Designing a minibinder for a YgjP-like metallopeptidase domain

This site asks a small protein to cover greasy side chains, accommodate the charged residues around them, and satisfy the backbone hydrogen bonds of an exposed strand edge. The target is a YgjP-like metallopeptidase domain-containing protein from Methanococcoides. All structures and outcomes here are computed predictions, unverified by experiment.

Target sequence: MNSDHRIGINGIDIPYSLSHRKVKRARLEFRAGRLNVVVPKSFPDHEQLILRHKLWVYRRYTDSLATIENAASKKLVGRSDGEFRDLVLSFTNKMADELGVMPDKVTFRKMRTKWGSCSSAGRLNFNRHLMHLPEDLVEYVVFHEMAHLIELRHSPRFWQMIDSRFEDRSH

Starting binder, 65 residues: MTREERRRRRRRRIQAALQRLLSALQAFERAADGDDDEDTEEAQVEVRRAMEELWAAMNDSSLDA

In silico complex, binder last:
């Protein structure tokens, strides 16, 4: 289905699907690494629509290629306990410099319902199951708990910190 | 949908996928300890599925024209 349409952008041939639907506005969607172009039933030039947004399309497609290559390594990661602790502490130290805060203590244990926690006293707990995850997911969880050293509640300020670091900036 | 609404939806999908992944890893560990190869393989499939959903939540996007 997706192999029927292609468009050249910045020297890359980008495959896409085209759907004519009962919609008022055309839309570009990126799902599962594929560009889906959704247009009204009588839309005259979907290729011009795509080219009008070529930077967005190019960035999403090239990001998806990188993601597909990383998906080939979407295995659980083999690490020793020492390697895992070193990784988490490395992230913690880097983020402490970035945020201007230091945790009181960092500990590791298996946790039934959480990937990590932060007490009001500044003690960080990390779930040992993180040792099995790719580094970027470990980083996400570590930053989530480090941000609680500044903002204990899931307030707008807390989410602003998360979004600033991990927002969709793959322009 | 507004930019803030898309950000909230993305955060919810990521958090849900992370929670699903944790449950799958715990099930995998229990199955491996229980010496049941079929349960272990089923748990591995669930881990892979949870990882795929997490990556999808982090990378899916749309642009209204």
């Amino acid at each position: 289905m997706n192999s029927d349409h292609r468009i050249g952008i910045n020297g890359i041939d980008i495959p896409y699907s085209l759907s004519h639907r009962k919609v008022k506005r055309a839309r570009l969607e990126f799902r599962a690494g594929r560009l889906n172009v959704v247009v009204p039933k009588s839309f005259p030039d979907h290729e011009q629509l795509i080219l009008r947004h070529k930077l967005w399309v190019y960035r999403r497609y090239t990001d998806s290629l990188a993601t597909i290559e990383n998906a080939a390594s979407k295995k659980l990661v083999g690490r020793s306990d020492g390697e895992f602790r070193d990784l988490v502490l490395s992230f913690t130290n880097k983020m402490a410099d970035e945020l201007g805060v230091m945790p009181d203590k960092v500990t590791f244990r298996k946790m039934r319902t959480k990937w990590g926690s932060c007490s009001s006293a500044g003690r960080l707990n990390f779930n040992r199951h993180l040792m099995h995850l790719p580094e970027d997911l470990v980083e996400y969880v570590v930053f989530h708990e480090m941000a609680h050293l500044i903002e204990l509640r899931h307030s707008p300020r807390f989410w602003q910190m998360i979004d600033s670091r991990f927002e969709d900036r793959s322009h | 949908m507004t930019r803030e609404e898309r950000r909230r939806r993305r955060r919810r999908r990521i958090q849900a996928a992370l929670q699903r992944l944790l449950s799958a890893l715990q099930a995998f560990e229990r199955a491996a300890d229980g010496d049941d190869d079929e349960d272990t393989e089923e748990a591995q499939v669930e881990v892979r599925r949870a990882m795929e959903e997490l990556w999808a939540a982090m990378n899916d996007s749309s642009l209204d024209a």

The binder begins with two helices and a short strand. Its first helix lies against target Trp115, Tyr140 and Trp159, its second against target Pro134 and Leu137, and its strand pairs with target Leu28 and Phe30. Each candidate is made from the running best and compared with it.

First comes N59L/A65V. Predicted affinity for the target: maintained. On the second helix, binder Leu59 rests against target Thr67, which Asn59 only grazes. At the binder's tip, Val65 keeps its backbone bond to target Ala26 and reaches target His53. The extra contact brings no clear benefit, so the starting design stays.

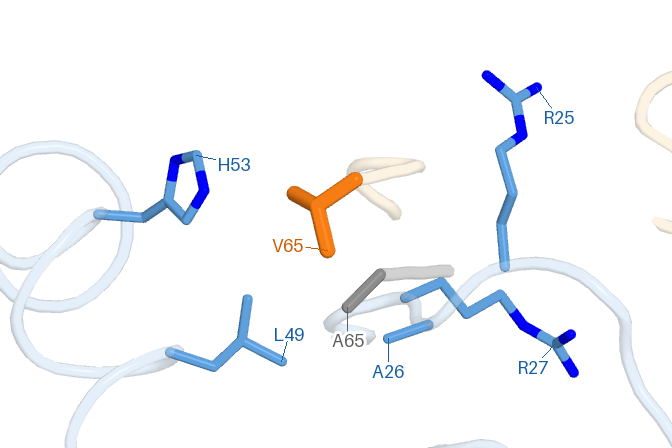
A65V near target Ala26, Leu49 and His53, with the old side chain gray, the new one orange and target residues blue. In every panel, a dashed line is a polar contact in that particular model; a bond that most other predictions lack is treated as absent in the text.

Predicted affinity following R7Y/E29D turns out lower. In the starting binder, Arg7 and Glu29 on the first helix form salt bridges with target Glu167 and Lys110. Tyrosine has no charge and aspartate has less reach, so either bridge could suffer, but the candidate has no reliable pose to inspect.

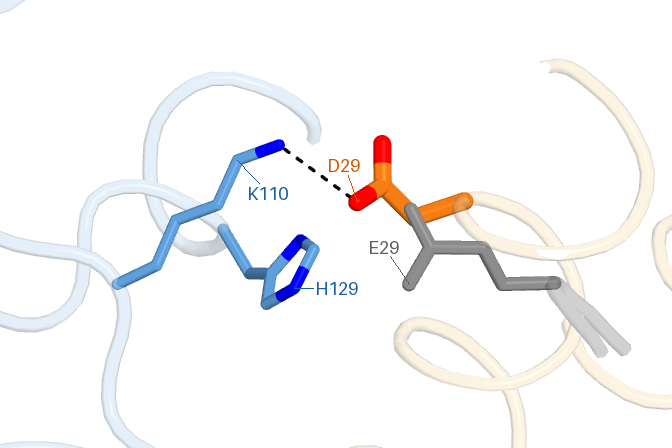
E29D with target Lys110 and His129.

Modeling suggests that, upon L22S/V47E, the binder loses much of its affinity. Binder Leu22 ordinarily sits against target Thr113, Lys114, Trp115 and His129, while binder Val47 meets target Leu76. Putting polar groups in these packed positions is a plausible cause, though the pose is uncertain and the two changes cannot be separated.

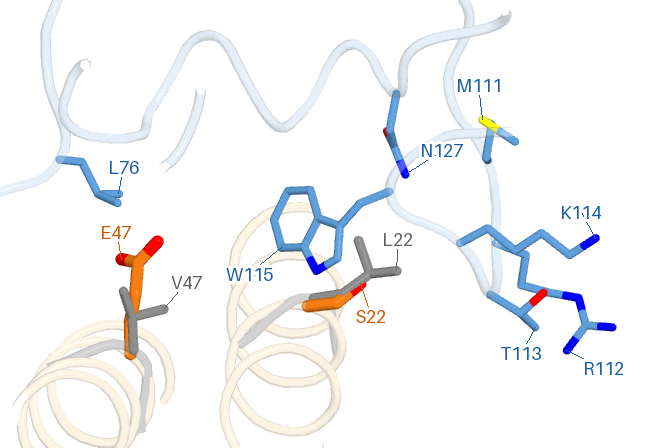
L22S/V47E laid onto the earlier design's pose, with target Leu76, Thr113, Lys114 and Trp115.

Next is I14Y/D64L. Predicted affinity: worsened. Binder Tyr14 contacts target Tyr140 just as Ile14 does, and binder strand position 64 only brushes target Ala26 and Arg27 either way. The contacts do not explain the loss.

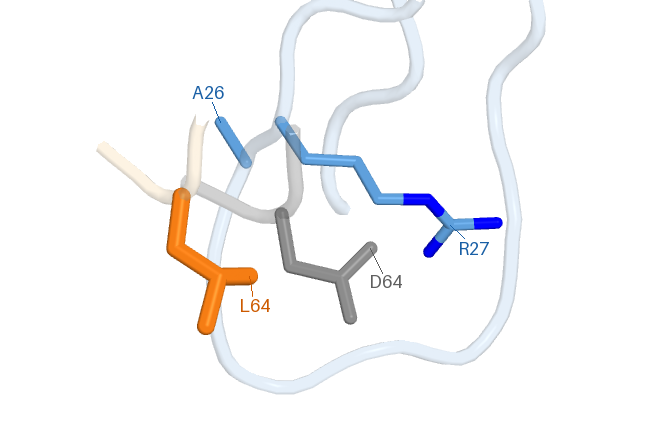
D64L beside target Ala26 and Arg27.

Computed affinity following L25D comes out lower. Binder Leu25, on the first helix, covers target Leu76 and Trp115. Aspartate gives those up for hydrogen bonds to target His129 and His132, and binder Arg7 loses its salt bridge. The new bonds probably fail to repay the cost of stripping water from a carboxylate in greasy surroundings.

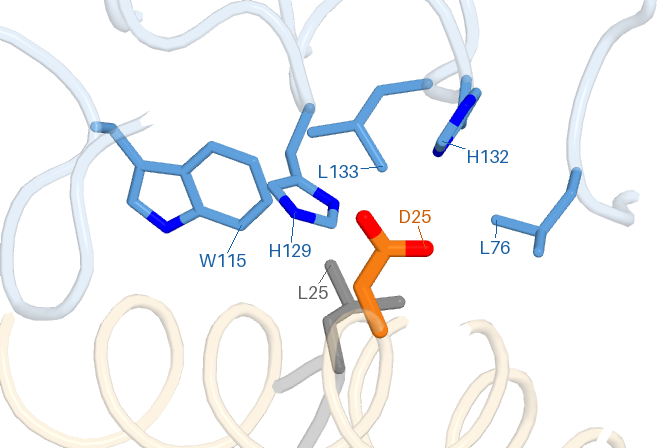
L25D among target Leu76, Trp115, His129 and His132.

The model suggests that, with A65V alone, the binder retains its affinity. Valine again adds target His53 to the contacts alanine makes with target Ala26 and Leu49, and again this makes little difference.

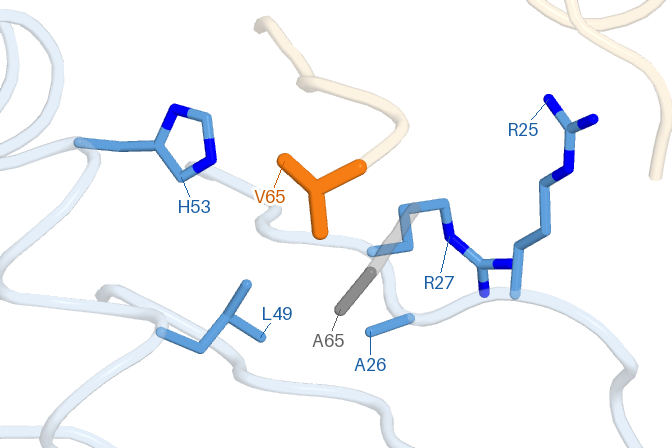
A65V with target Ala26, Leu49 and His53.

Now take R7S/D60E. Expected affinity: maintained. Binder Ser7 replaces the salt bridge to target Glu167 with a hydrogen bond, and the binder's loop residue 60 lies against target Arg31 as either acid. A positive charge at position 7 therefore looks dispensable, at least in this pairing.

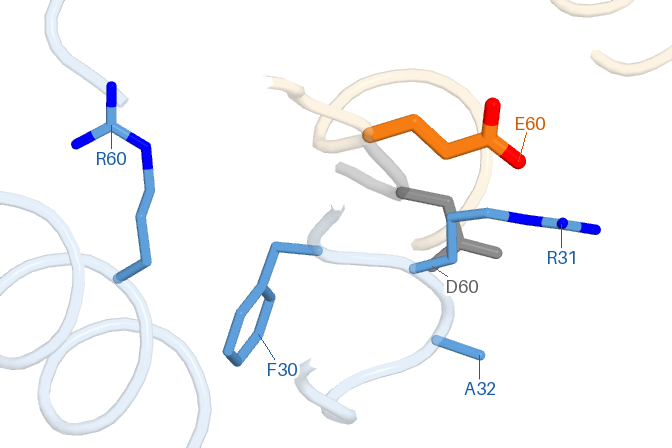
D60E near target Phe30, Arg31 and Ala32.

With R10D, predicted affinity turns out lower. Arg10, on the binder's first helix, donates a hydrogen bond to the backbone of target Phe166, whereas aspartate finds no lasting partner. It also puts negative charge near target Glu167 and Asp168, which may add to the penalty.

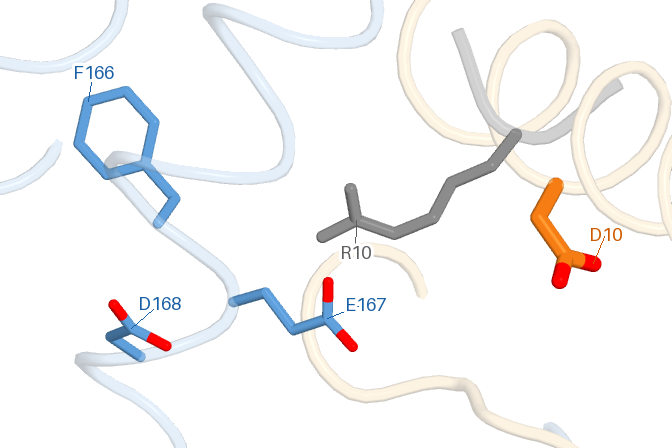
R10D near target Phe166, Glu167 and Asp168.

Modeling suggests that M51I leaves affinity about where it is. Met51, on the binder's second helix, reaches target Pro134 and Leu137, while the shorter isoleucine merely skims target Lys74. Binder Trp55 picks up the Pro134 contact, perhaps compensating.

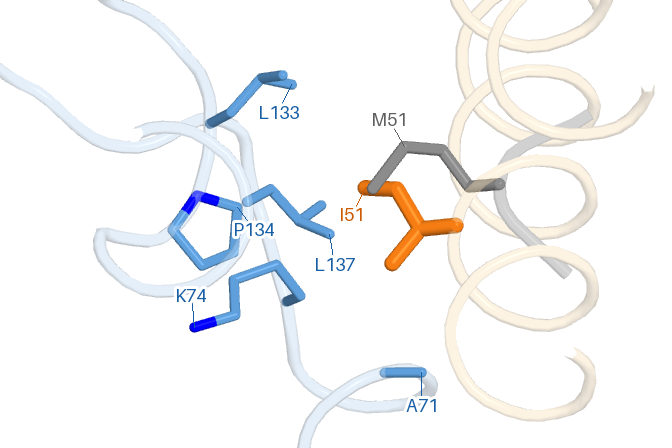
M51I with target Lys74, Pro134 and Leu137.

Then there is R7E/R11K. Predicted affinity: greatly worsened. Binder Arg11 normally lies on target Trp159 and pairs with target Asp163. Lysine keeps the charge but lacks arginine's flat guanidinium group, and binder Glu7 could repel target Glu167. Without a dependable pose, both explanations remain guesses.

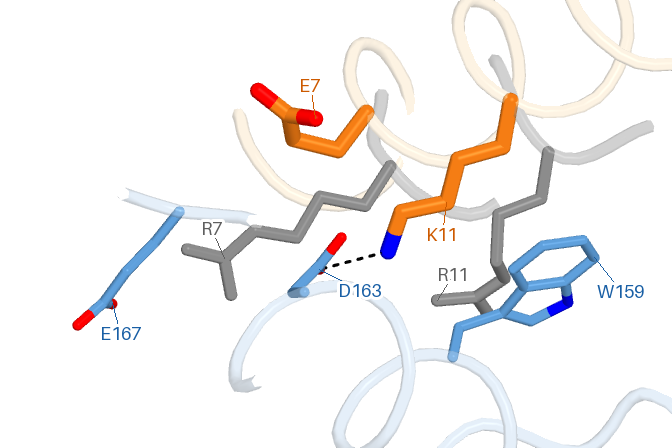
R7E/R11K with target Trp159, Asp163 and Glu167.

Predicted affinity following L25V/S62V turns out higher. Binder Val25 contacts target His129 in place of Leu76 and Trp115, and binder Glu29 gains hydrogen bonds to target His129 and His132. Binder residue 62 still lies against target Glu29, now as valine, whose branched side chain generally favors strands. Either change could be responsible, and both enter the running best.

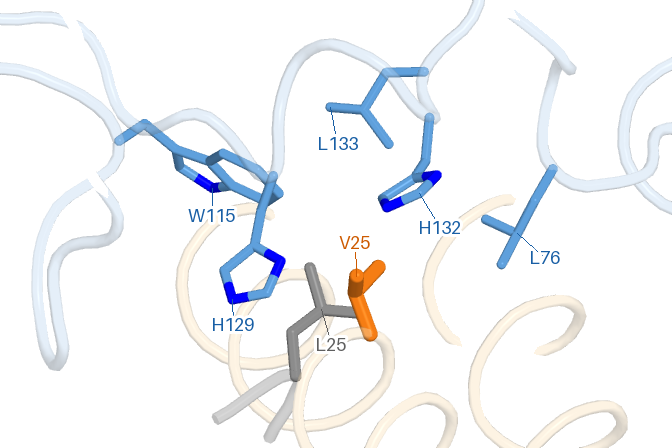
L25V among target Leu76, Trp115, His129 and His132.

Modeling suggests that, upon F28W, the binder gains affinity. Phe28, on the binder's first helix, contacts target Leu76, and the larger indole spans both Leu76 and target His132. That broader coverage appears to outweigh some lost contacts nearby, including binder Glu29's hydrogen bond to His132. Trp28 is carried forward.

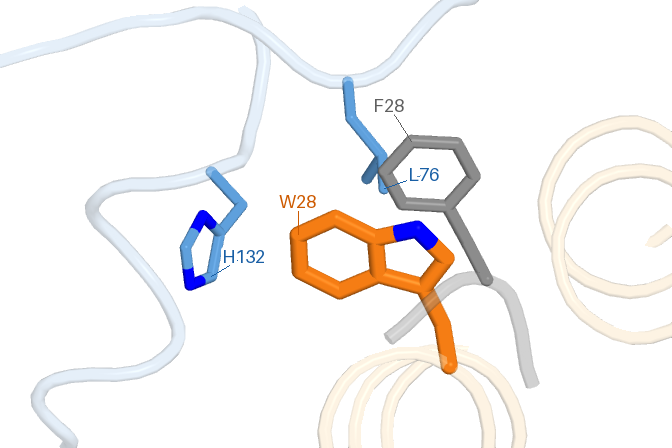
F28W against target Leu76 and His132.

Next comes L22Q/S61A. Expected affinity: worsened. Binder Gln22 bonds to the backbone of target Met111 and Arg112, but leucine's contact with target Lys114 disappears, as does binder Gln19's bond to the target Thr113 backbone. Binder Ala61 preserves strand pairing while giving up serine's hydrogen bond to target Arg60. As with Ser22, a polar residue may suit this pocket poorly, although neither is tested alone.

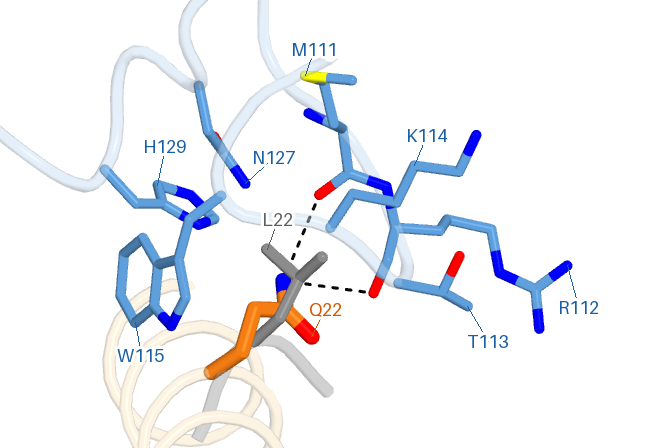
L22Q with target Met111, Arg112, Thr113, Lys114 and Trp115.

Computed affinity following R6I/V25A comes out far lower. Binder position 6 has no persistent target contact before or after. Binder Ala25 loses valine's contact with target His129 and only just reaches target Trp115. An underfilled pocket seems the likelier cause, but an effect from Ile6 cannot be excluded.

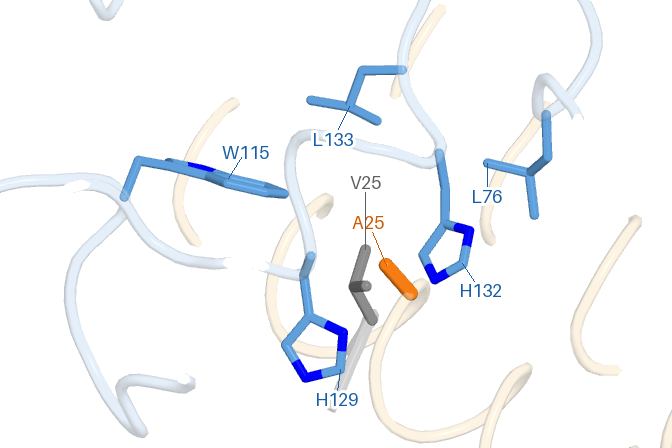
V25A among target Leu76, Trp115 and His129.

The model suggests that, upon L18W/A56L, the binder gains affinity. Trp18, on the binder's first helix, retains leucine's backbone bond to target Trp115 and its packing with Trp115 and Tyr140, then extends to target Leu137 and Val141. On the second helix, Leu56 reaches target Ala32, Ser64, Thr67 and Ile68, where alanine has no stable contact. Both plausibly fill spare room, even though binder Arg13 now approaches the like-charged target Arg31. The pair joins the running best, with the credit undivided.

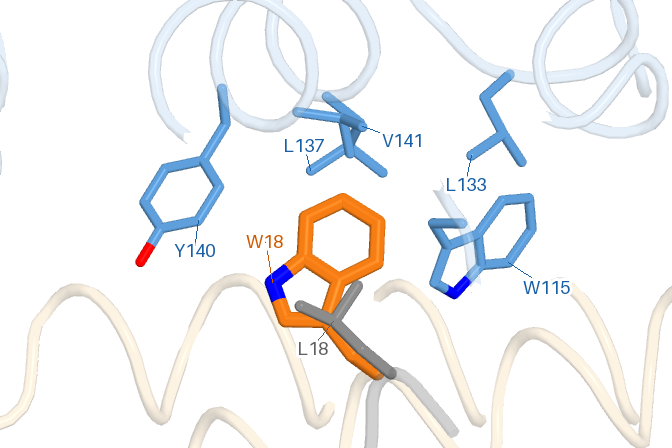
L18W with target Trp115, Leu137, Tyr140 and Val141.

Consider S61D/A65L. Predicted affinity: maintained. Binder Asp61 turns serine's hydrogen bond with target Arg60 into a salt bridge and also bonds to target Trp56. Binder Leu65 adds target Arg27, Leu49 and His53 but loses a backbone bond to target Arg25. These exchanges may cancel, and the running best stands.

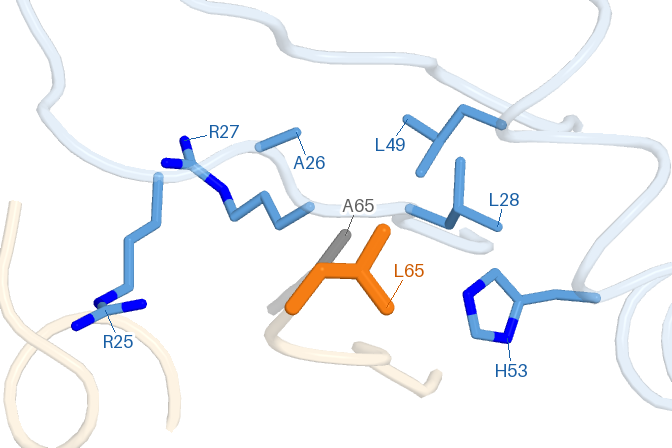
A65L with target Arg25, Arg27, Leu49 and His53.

Predicted affinity following R48L/S61D is essentially unchanged. Leu48, on the binder's second helix, contacts target Lys75 as well as the Lys74 that arginine meets. Binder Asp61 again pairs with target Arg60, while binder Met58 loses target Leu137. Burying charges has a cost, which may be why the salt bridge again comes with no net gain.

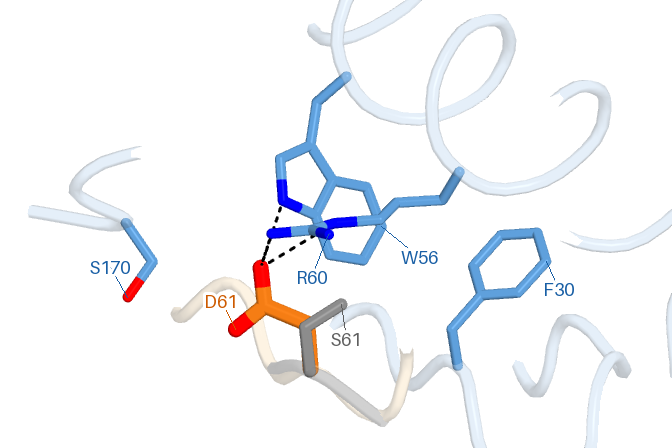
S61D with target Phe30, Trp56 and Arg60.

Modeling suggests that, upon Q44E/A65L, the binder keeps about the same affinity. Glu44, on the binder's second helix, sits closer against target Leu76 than glutamine does, and binder Leu65 again trades its Arg25 backbone bond for wider packing. Neither change is kept.

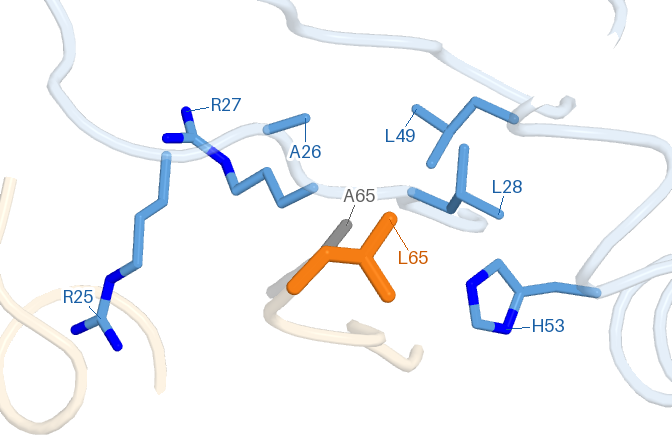
A65L near target Ala26, Arg27, Leu49 and His53.

The best design overall carries L18W/L25V/F28W/A56L/S62V. Its predicted binding is far better than the starting design's, and its interface is modeled with confidence.

Final sequence: MTREERRRRRRRRIQAAWQRLLSAVQAWERAADGDDDEDTEEAQVEVRRAMEELWLAMNDSVLDA

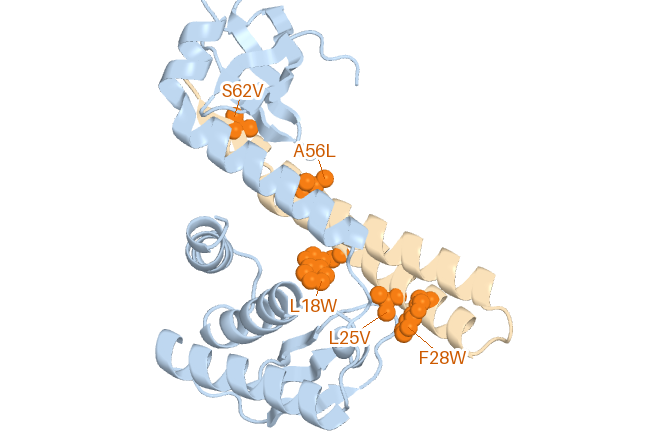
The final complex, with the target pale blue, the binder pale orange and side chains that differ from the start as orange spheres.

For this target, the predictions favor a largely nonpolar face on the binder's first helix: tryptophan at 18 beside target Trp115 and Tyr140, leucines at 21 and 22, a medium-sized hydrophobe at 25, and tryptophan at 28 across target Leu76 and His132. On the second helix, Val47, Met51, Leu54, Trp55 and Met58 cover the surface around target Leu76 and Leu137, with Leu56 extending toward target Ile68. The binder's strand pairs through its backbone at 61 and 63, with valine between them, and extra bulk at 65 brings no clear predicted gain. Of the substitutions kept, only Trp28 is supported by a change made alone.

Around this core, the predictions favor keeping binder Arg11 near target Asp163 and binder Glu29 near target Lys110. They disfavor aspartate at binder positions 10 and 25. Less certainly, since the evidence comes from paired changes, they also argue against polar residues at 22, alanine at 25 and acids at 7 or 47.